Researcher: The target is a polymerase nucleotidyl transferase domain-containing protein from Bacillales.

Target sequence: MKITGAEKGGIDLRSQQDILNEMAKCLDLWKKKYGVKRIGLFGSYSRGEQRESSDIDVLVEFMDHAVTFDHYMELKLSLEDLFQKSVDLVIVDDIKPGLKPTILRSVKYAEGS

Starting minibinder: MSEEERREEERFARRLRRRLEVLPPEVRRSENYEIIIEELEGGGYDARILLRHFEEIAEGFPFRRGTAAIVRDILEFIEEEIRAQ

Modelled complex:
Amino acid sequence: MKITGAEKGGIDLRSQQDILNEMAKCLDLWKKKYGVKRIGLFGSYSRGEQRESSDIDVLVEFMDHAVTFDHYMELKLSLEDLFQKSVDLVIVDDIKPGLKPTILRSVKYAEGS
Amino acid sequence: MSEEERREEERFARRLRRRLEVLPPEVRRSENYEIIIEELEGGGYDARILLRHFEEIAEGFPFRRGTAAIVRDILEFIEEEIRAQ
Repeated sequence: MKITGAEKGGIDLRSQQDILNEMAKCLDLWKKKYGVKRIGLFGSYSRGEQRESSDIDVLVEFMDHAVTFDHYMELKLSLEDLFQKSVDLVIVDDIKPGLKPTILRSVKYAEGS
Repeated sequence: MSEEERREEERFARRLRRRLEVLPPEVRRSENYEIIIEELEGGGYDARILLRHFEEIAEGFPFRRGTAAIVRDILEFIEEEIRAQ
């Protein structure tokens, strides 16, 4: 089995499936700590078009009444720590209506959502 | 003012700044936002001034549901500081 050296530091260009797998490993914890209901990948990483400069676009749905600054920020920082990249964390309720059908049809959710 | 009180004020100001940073860019460019930041920079703040101007932010922008929840959370954070003074 072969693992690329990109995992150990420096600039790292992860695949869609790698990101989804890592989120899935953490999802039970995020559900318990932050009230996460579902979490998924959209944008360039979900389309395989990401570049080294690309932020990771993450879509999150929280349980009712779980949206707080602390939950949002701790999740965002956890994601950025996990991937060592900037994360654009979007709450599903904040998607502009014109974009919502497109994003929801294309989003790839982590297993366990 | 005691050293402990100064540390507590610095901690509150830092925590409020972190909360303010997640707000949309149009809010962060607003006059009310600038007044809040200037109040926090003074080495001491009047939490009632912070609340007044943040209430203007909360009422002055059409926040979507997720961001609106965060805005309400920030309002409560400031209100708790007023109750502690």

Modeller: All structures and binding outcomes here are computed predictions, not measurements.

Researcher: Does swapping the binder's arginine 64 to tryptophan and glycine 66 to histidine hurt binding?

Modeller: Yes, predicted binding falls sharply. In the parent, loop residue Arg64 lies against the target's Asp94, Lys96 and Pro97, while Gly66 in helix 5 makes a backbone hydrogen bond to Asp94. The variant has no reliable placement, so its contacts are unknown. Two rings may crowd this close approach.

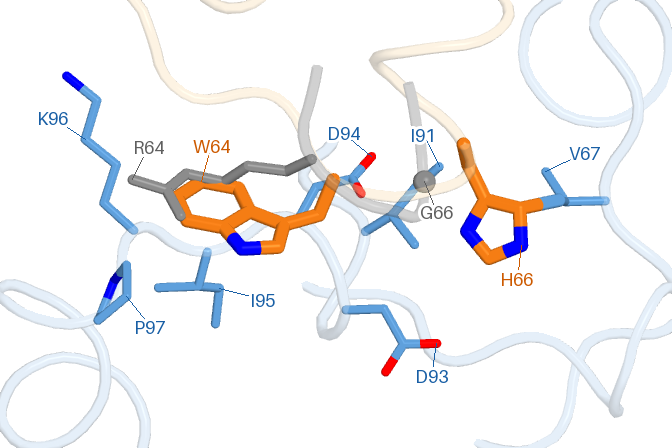
Arginine 64 to tryptophan and glycine 66 to histidine near the target's Asp94, Lys96 and Pro97, with old side chains gray, new ones orange and target residues blue. These views use one predicted model apiece and draw its polar contacts as dashes; the description keeps to bonds found in a majority of the models.

Researcher: What do arginine 19 to serine and arginine 65 to glutamate do to affinity?

Modeller: They greatly reduce predicted affinity. Arg19 in helix 1 rests on the target's Phe69 and forms a salt bridge with Asp70; Arg65 in helix 5 touches Asp93. No dependable complex emerges. Serine cannot make that bridge, and glutamate may repel Asp93.

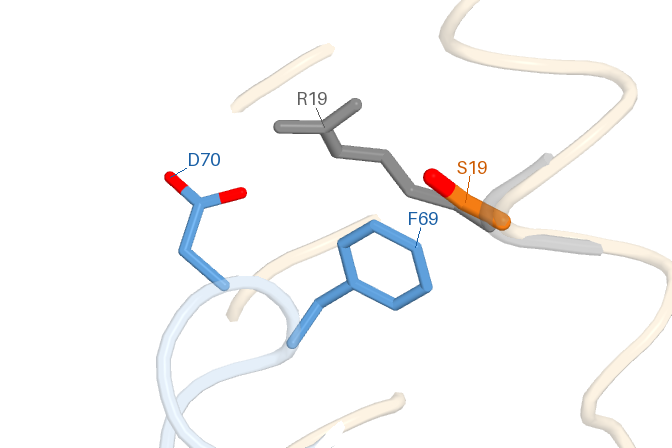
Arginine 19 to serine, overlaid on the parent's pose by the target's Phe69 and Asp70.

Researcher: Is arginine 19 to proline with arginine 64 to tyrosine worth pursuing?

Modeller: No, it is predicted to bind worse, with an uncertain position on the target. Proline lacks the backbone hydrogen a helix needs and may distort helix 1, while tyrosine replaces a flexible chain with a rigid ring beside the target's Asp94.

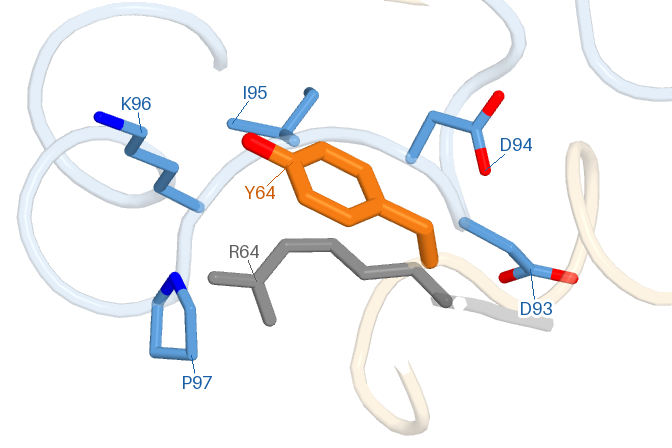
Arginine 64 to tyrosine beside target residues Asp93 to Pro97.

Researcher: Characterise the effect of glutamate 10 to arginine with arginine 64 to aspartate.

Modeller: Strongly unfavourable in the prediction, with no settled docking. Glu10 in helix 1 has no steady target contact to lose. Aspartate at 64 could clash electrically with the target's Asp93 and Asp94, though the pair isolates neither swap.

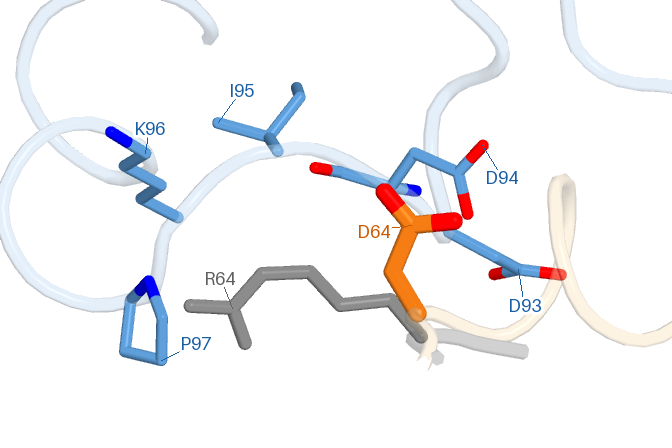
Arginine 64 to aspartate, superposed on the parent's pose near the target's Asp93, Asp94 and Lys96.

Researcher: Do arginine 19 to isoleucine and alanine 69 to isoleucine hurt binding?

Modeller: Yes, modelled binding is much weaker and the placement unreliable. Position 19 gives up the charge that pairs with the target's Asp70. The binder's Ala69, in helix 5, sits against the target's Val67, where a branched side chain may not fit.

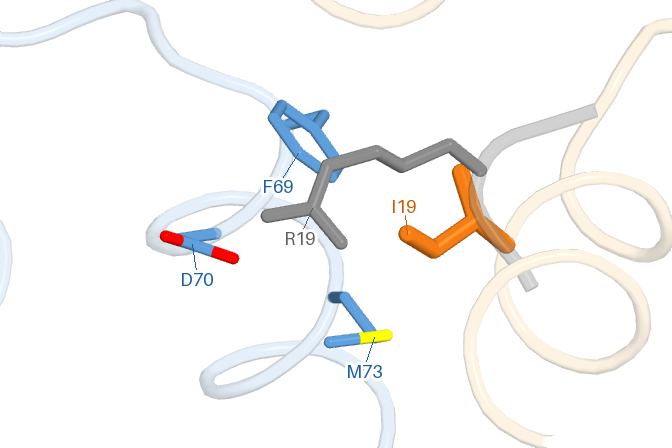
Arginine 19 to isoleucine by the target's Phe69, Asp70 and Met73.

Researcher: How do isoleucine 70 to threonine and aspartate 73 to tyrosine affect affinity?

Modeller: Predicted affinity drops steeply. Both sit in helix 5: Ile70 packs against the target's Tyr72, and Asp73 touches Thr68 and hydrogen-bonds to the backbone of Phe69. The variant finds no clear pose. Threonine offers less hydrophobic surface, and tyrosine is probably too long to reproduce that bond.

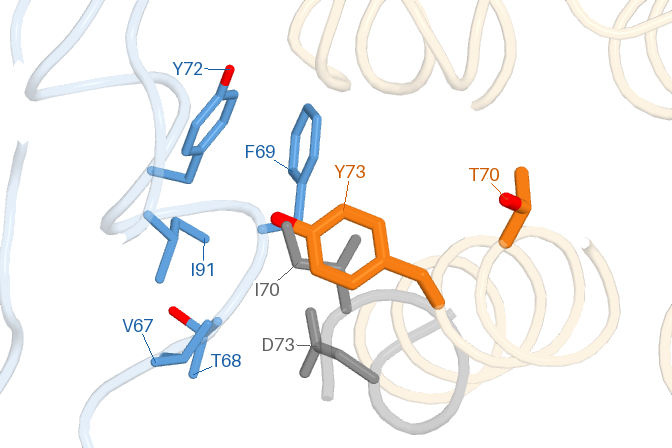
Isoleucine 70 to threonine and aspartate 73 to tyrosine, laid on the parent's pose by the target's Thr68, Phe69 and Tyr72.

Researcher: Is arginine 65 to histidine with alanine 69 to serine worth taking further?

Modeller: No, expected binding is weaker, and the complex is poorly defined. Histidine is shorter than arginine and mostly neutral, perhaps a poorer partner for the target's Asp93. Serine brings a polar hydroxyl to a nonpolar contact with the target's Val67.

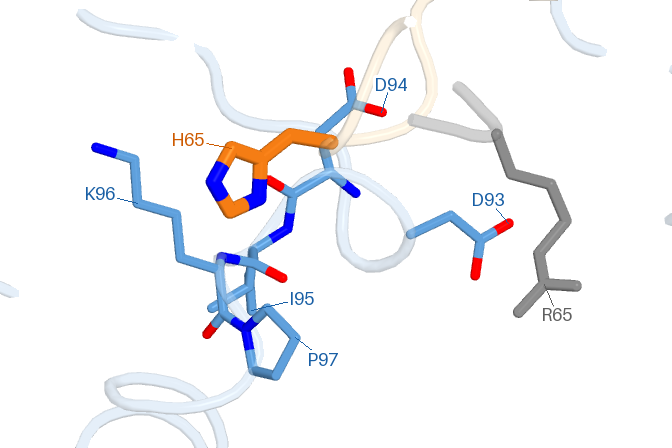
Arginine 65 to histidine, overlaid on the parent's pose near the target's Asp93 and Asp94.

Researcher: Describe the effect of glycine 66 to phenylalanine with aspartate 73 to histidine.

Modeller: Predicted binding suffers badly, and no trustworthy pose remains. Both positions make hydrogen bonds in the parent. A ring at 66 may push the backbone away from the target's Asp94, and histidine is a poor mimic of the carboxylate by its Phe69.

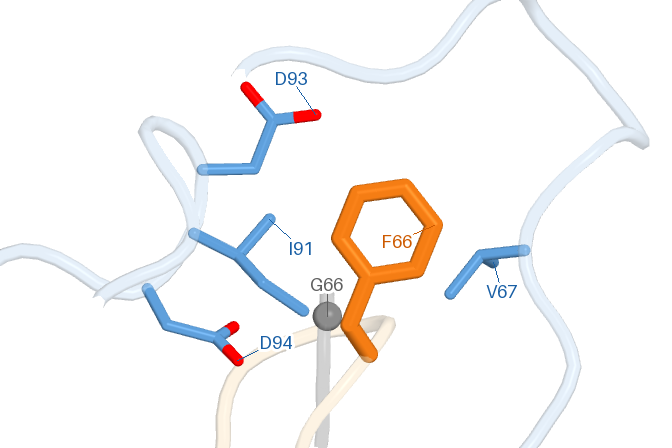
Glycine 66 to phenylalanine near the target's Val67, Ile91, Asp93 and Asp94.

Researcher: Do arginine 18 to leucine and isoleucine 70 to alanine harm binding?

Modeller: Yes, severely, according to a prediction that cannot place the binder with confidence. Arg18 in helix 1 only grazes the target's Phe69, so it has little contact to lose. Alanine at 70 removes most of the side chain that meets the target's Tyr72, plausibly leaving a gap.

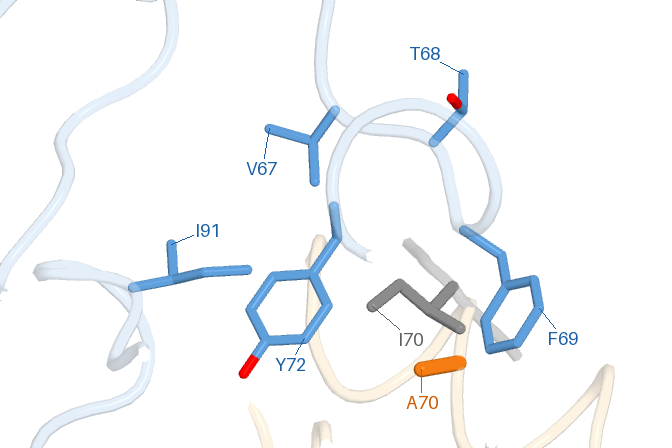
Isoleucine 70 to alanine by the target's Val67, Phe69 and Tyr72.

Researcher: What happens to affinity with arginine 64 to threonine and aspartate 73 to threonine?

Modeller: Computed affinity is much lower, and the docking is uncertain. Threonine has little of arginine's reach toward the target's Lys96 and Pro97. At 73, its neutral hydroxyl may not sustain the bond to the target's backbone.

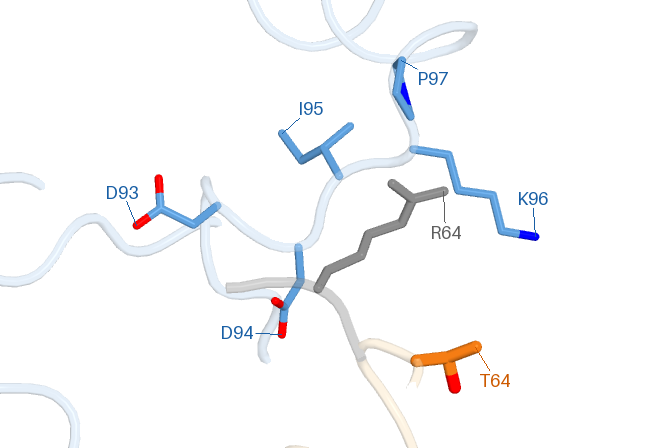
Arginine 64 to threonine, superposed on the parent's pose beside the target's Asp94, Lys96 and Pro97.

Researcher: Is arginine 19 to phenylalanine with alanine 69 to glutamate worth pursuing?

Modeller: No, it is predicted to bind far worse, without a credible pose. A ring at 19 could in principle suit the target's Phe69, but it forfeits the Asp70 salt bridge. Glutamate brings bulk and charge to the target's hydrophobic Val67.

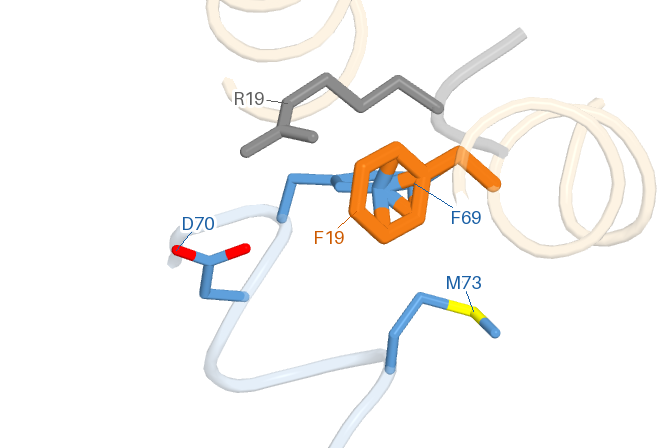
Arginine 19 to phenylalanine by the target's Phe69, Asp70 and Met73.

Researcher: Characterise arginine 19 to valine with threonine 67 to arginine.

Modeller: Very unfavourable for predicted binding, with the placement unresolved. Thr67 in helix 5 hydrogen-bonds to the target's Asp94 through both backbone and side chain. Arginine cannot copy that short hydroxyl, while valine at 19 is uncharged and a weak helix former. Either swap could be responsible.

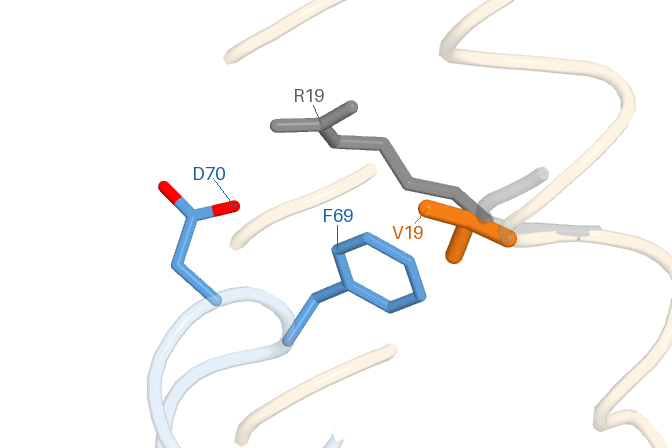
Arginine 19 to valine, laid on the parent's pose by the target's Phe69 and Asp70.

Researcher: Do valine 22 to threonine and arginine 64 to glutamate hurt binding?

Modeller: Yes, the predicted loss is large, and no firm pose emerges. Val22 in helix 1 contacts the target's Phe69; threonine keeps its shape but makes that contact more polar. Glutamate at 64 may be unwelcome beside the target's Asp94.

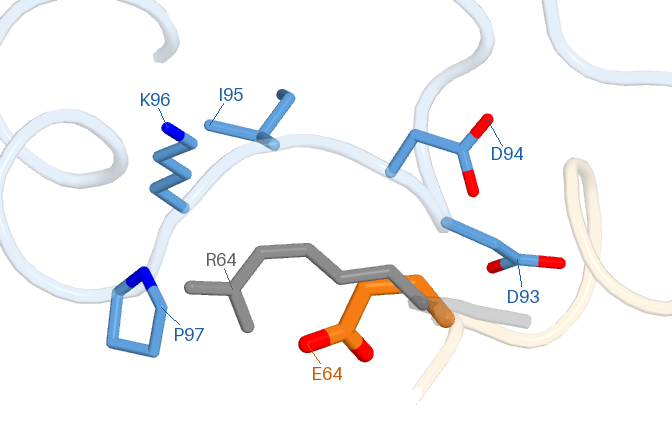
Arginine 64 to glutamate near the target's Asp93, Asp94 and Lys96.

Researcher: What do valine 22 to isoleucine and aspartate 73 to phenylalanine do to affinity?

Modeller: They cut modelled affinity heavily and leave the binder's position in doubt. Isoleucine adds just one carbon beside the target's Phe69. Phenylalanine at 73 cannot accept the hydrogen bond from the target's backbone, which seems the likelier problem.

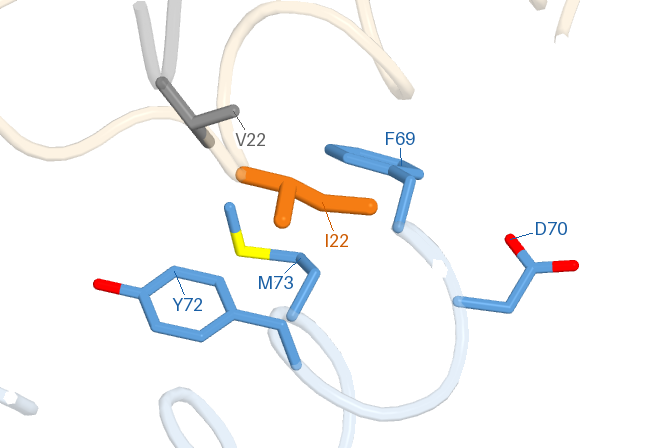
Valine 22 to isoleucine, overlaid on the parent's pose by the target's Phe69, Tyr72 and Met73.

Researcher: Is arginine 18 to phenylalanine with arginine 64 to glycine worth pursuing?

Modeller: Yes, it is predicted to bind far better and becomes the parent. Where Arg18 only brushed the target's Phe69, Phe18 packs against both Phe69 and Met73. Gly64 gives up the arginine's packing and just skims the target's Asp93 and Asp94, while the binder's Ile70 gains contact with Phe69. The ring probably covers a hydrophobic patch, and glycine may let the loop relax, but their contributions cannot be separated.

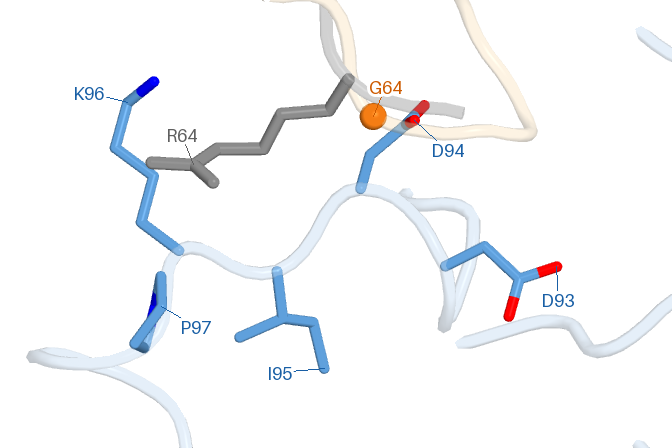
Arginine 64 to glycine beside target residues Asp93 to Pro97.

Researcher: Describe the effect of glycine 60 to glutamate with threonine 67 to methionine.

Modeller: Strongly favourable: predicted binding improves, and both swaps join the parent. Met67 keeps the backbone hydrogen bond to the target's Asp94 but loses the side-chain one. The binder's Arg65 gains a backbone bond to Asp94 and loses a salt bridge with Asp93. Position 60, in helix 4, has no steady target contact before or after. These contacts hardly explain so large a gain; both new residues favour helices and might steady the fold.

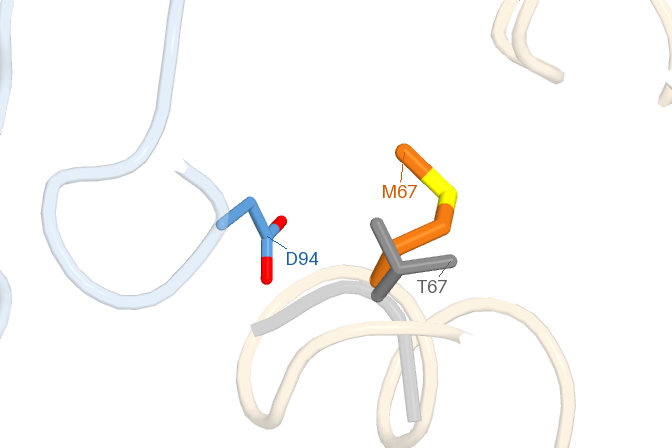
Threonine 67 to methionine beside the target's Asp94.

Researcher: Do isoleucine 70 to proline and aspartate 73 to asparagine hurt binding?

Modeller: Yes, predicted binding is far weaker, with no reliable pose. In this parent, Ile70 nestles against the target's Val67, Phe69 and Tyr72. Proline may disturb both that packing and helix 5. Asparagine keeps aspartate's size but lacks its charge, possibly weakening the bond to the target's backbone.

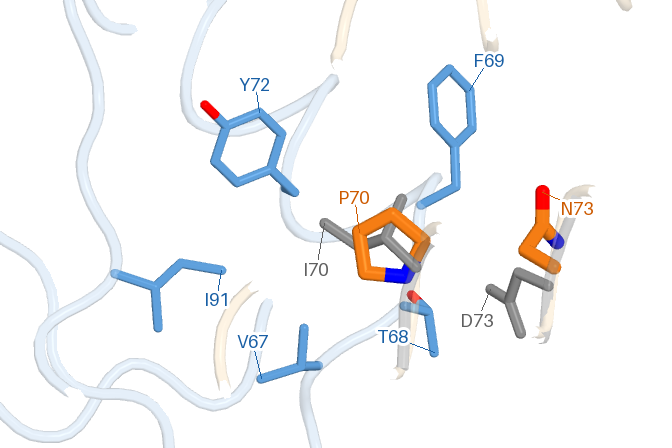
Isoleucine 70 to proline and aspartate 73 to asparagine, superposed on the parent's pose by the target's Val67, Thr68, Phe69 and Tyr72.

Researcher: How do arginine 19 to leucine and isoleucine 74 to valine affect affinity?

Modeller: They leave predicted affinity about the same, so the parent stays. Leu19 extends the arginine's contact with the target's Phe69 to Tyr72 and Met73. Val74 in helix 5 reaches Phe69, where Ile74 had no steady contact. The binder's Phe12 and Arg15 also meet Phe69, and Arg15 forms a salt bridge with the target's Asp70. However, the binder's Phe18 loses Phe69, and Val22 loses Phe69 and Tyr72. Helix 1 appears to shift, trading one set of contacts for another.

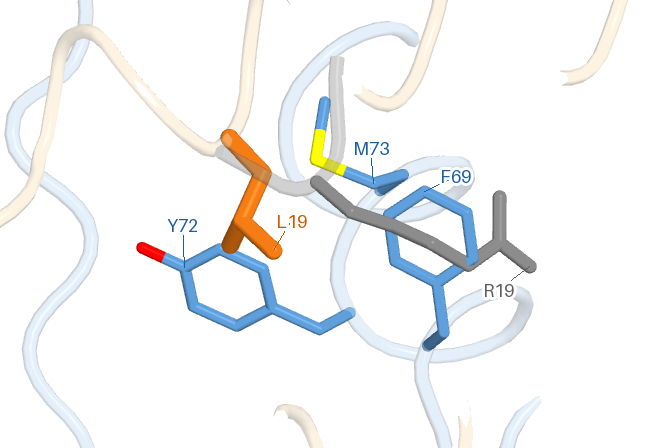
Arginine 19 to leucine by the target's Phe69, Tyr72 and Met73, with the parent laid onto the new pose.

Researcher: Is glutamate 56 to arginine with phenylalanine 77 to methionine worth pursuing?

Modeller: No, it is expected to bind worse, and the parent is kept. Neither position 56 in helix 4 nor 77 in helix 5 steadily touches the target, before or after, so contacts do not explain the loss.

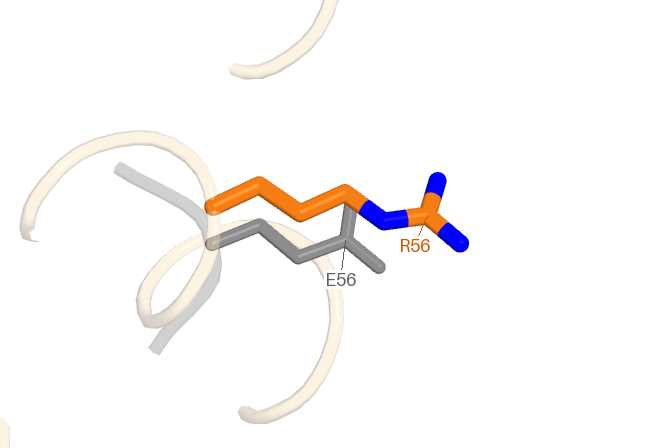
Glutamate 56 to arginine, with no target residue close enough to show.

Researcher: Which design is best overall?

Modeller: The one with arginine 18 to phenylalanine, glycine 60 to glutamate, arginine 64 to glycine and threonine 67 to methionine. It is predicted to bind far better than the start, with a confidently modelled interface.

Its sequence: MSEEERREEERFARRLRFRLEVLPPEVRRSENYEIIIEELEGGGYDARILLRHFEEIAEEFPFGRGMAAIVRDILEFIEEEIRAQ

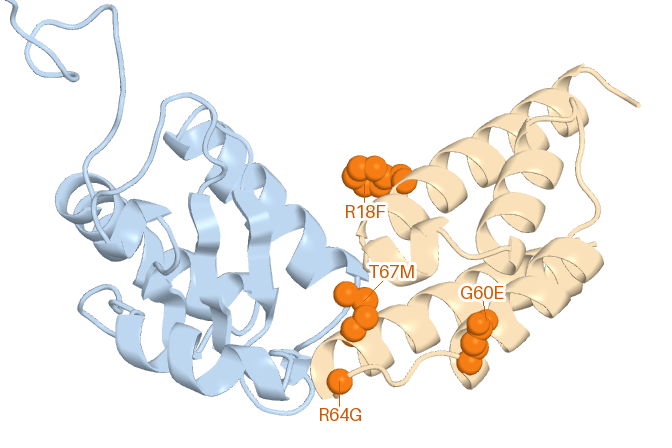
The final complex, target pale blue and binder pale orange, with side chains that differ from the start as orange spheres.

Researcher: What does this target want from a binder?

Modeller: The predictions favour hydrophobic cover for the target's Val67, Phe69, Tyr72 and Met73. The binder supplies an aromatic ring at 18, aliphatic side chains at 22 and 70, and a small alanine at 69. Arg19 also lies on Phe69, though leucine is tolerated there alongside valine at 74.

They also favour polar anchors. The backbone of binder residues 65 to 67 hydrogen-bonds to the target's Asp94, with glycines at 64 and 66 probably allowing a close fit. The binder's Arg65 rests on Asp93, its Glu26 pairs with Lys96, and its Asp73 bonds to the backbone of the target's Phe69.

Since the swaps all come in pairs, the cautions are inferences. The predictions disfavour rings or acidic side chains at binder position 64, rings at 66, larger or polar residues at 69, smaller ones at 70, proline within the contacting helices, and replacing Asp73.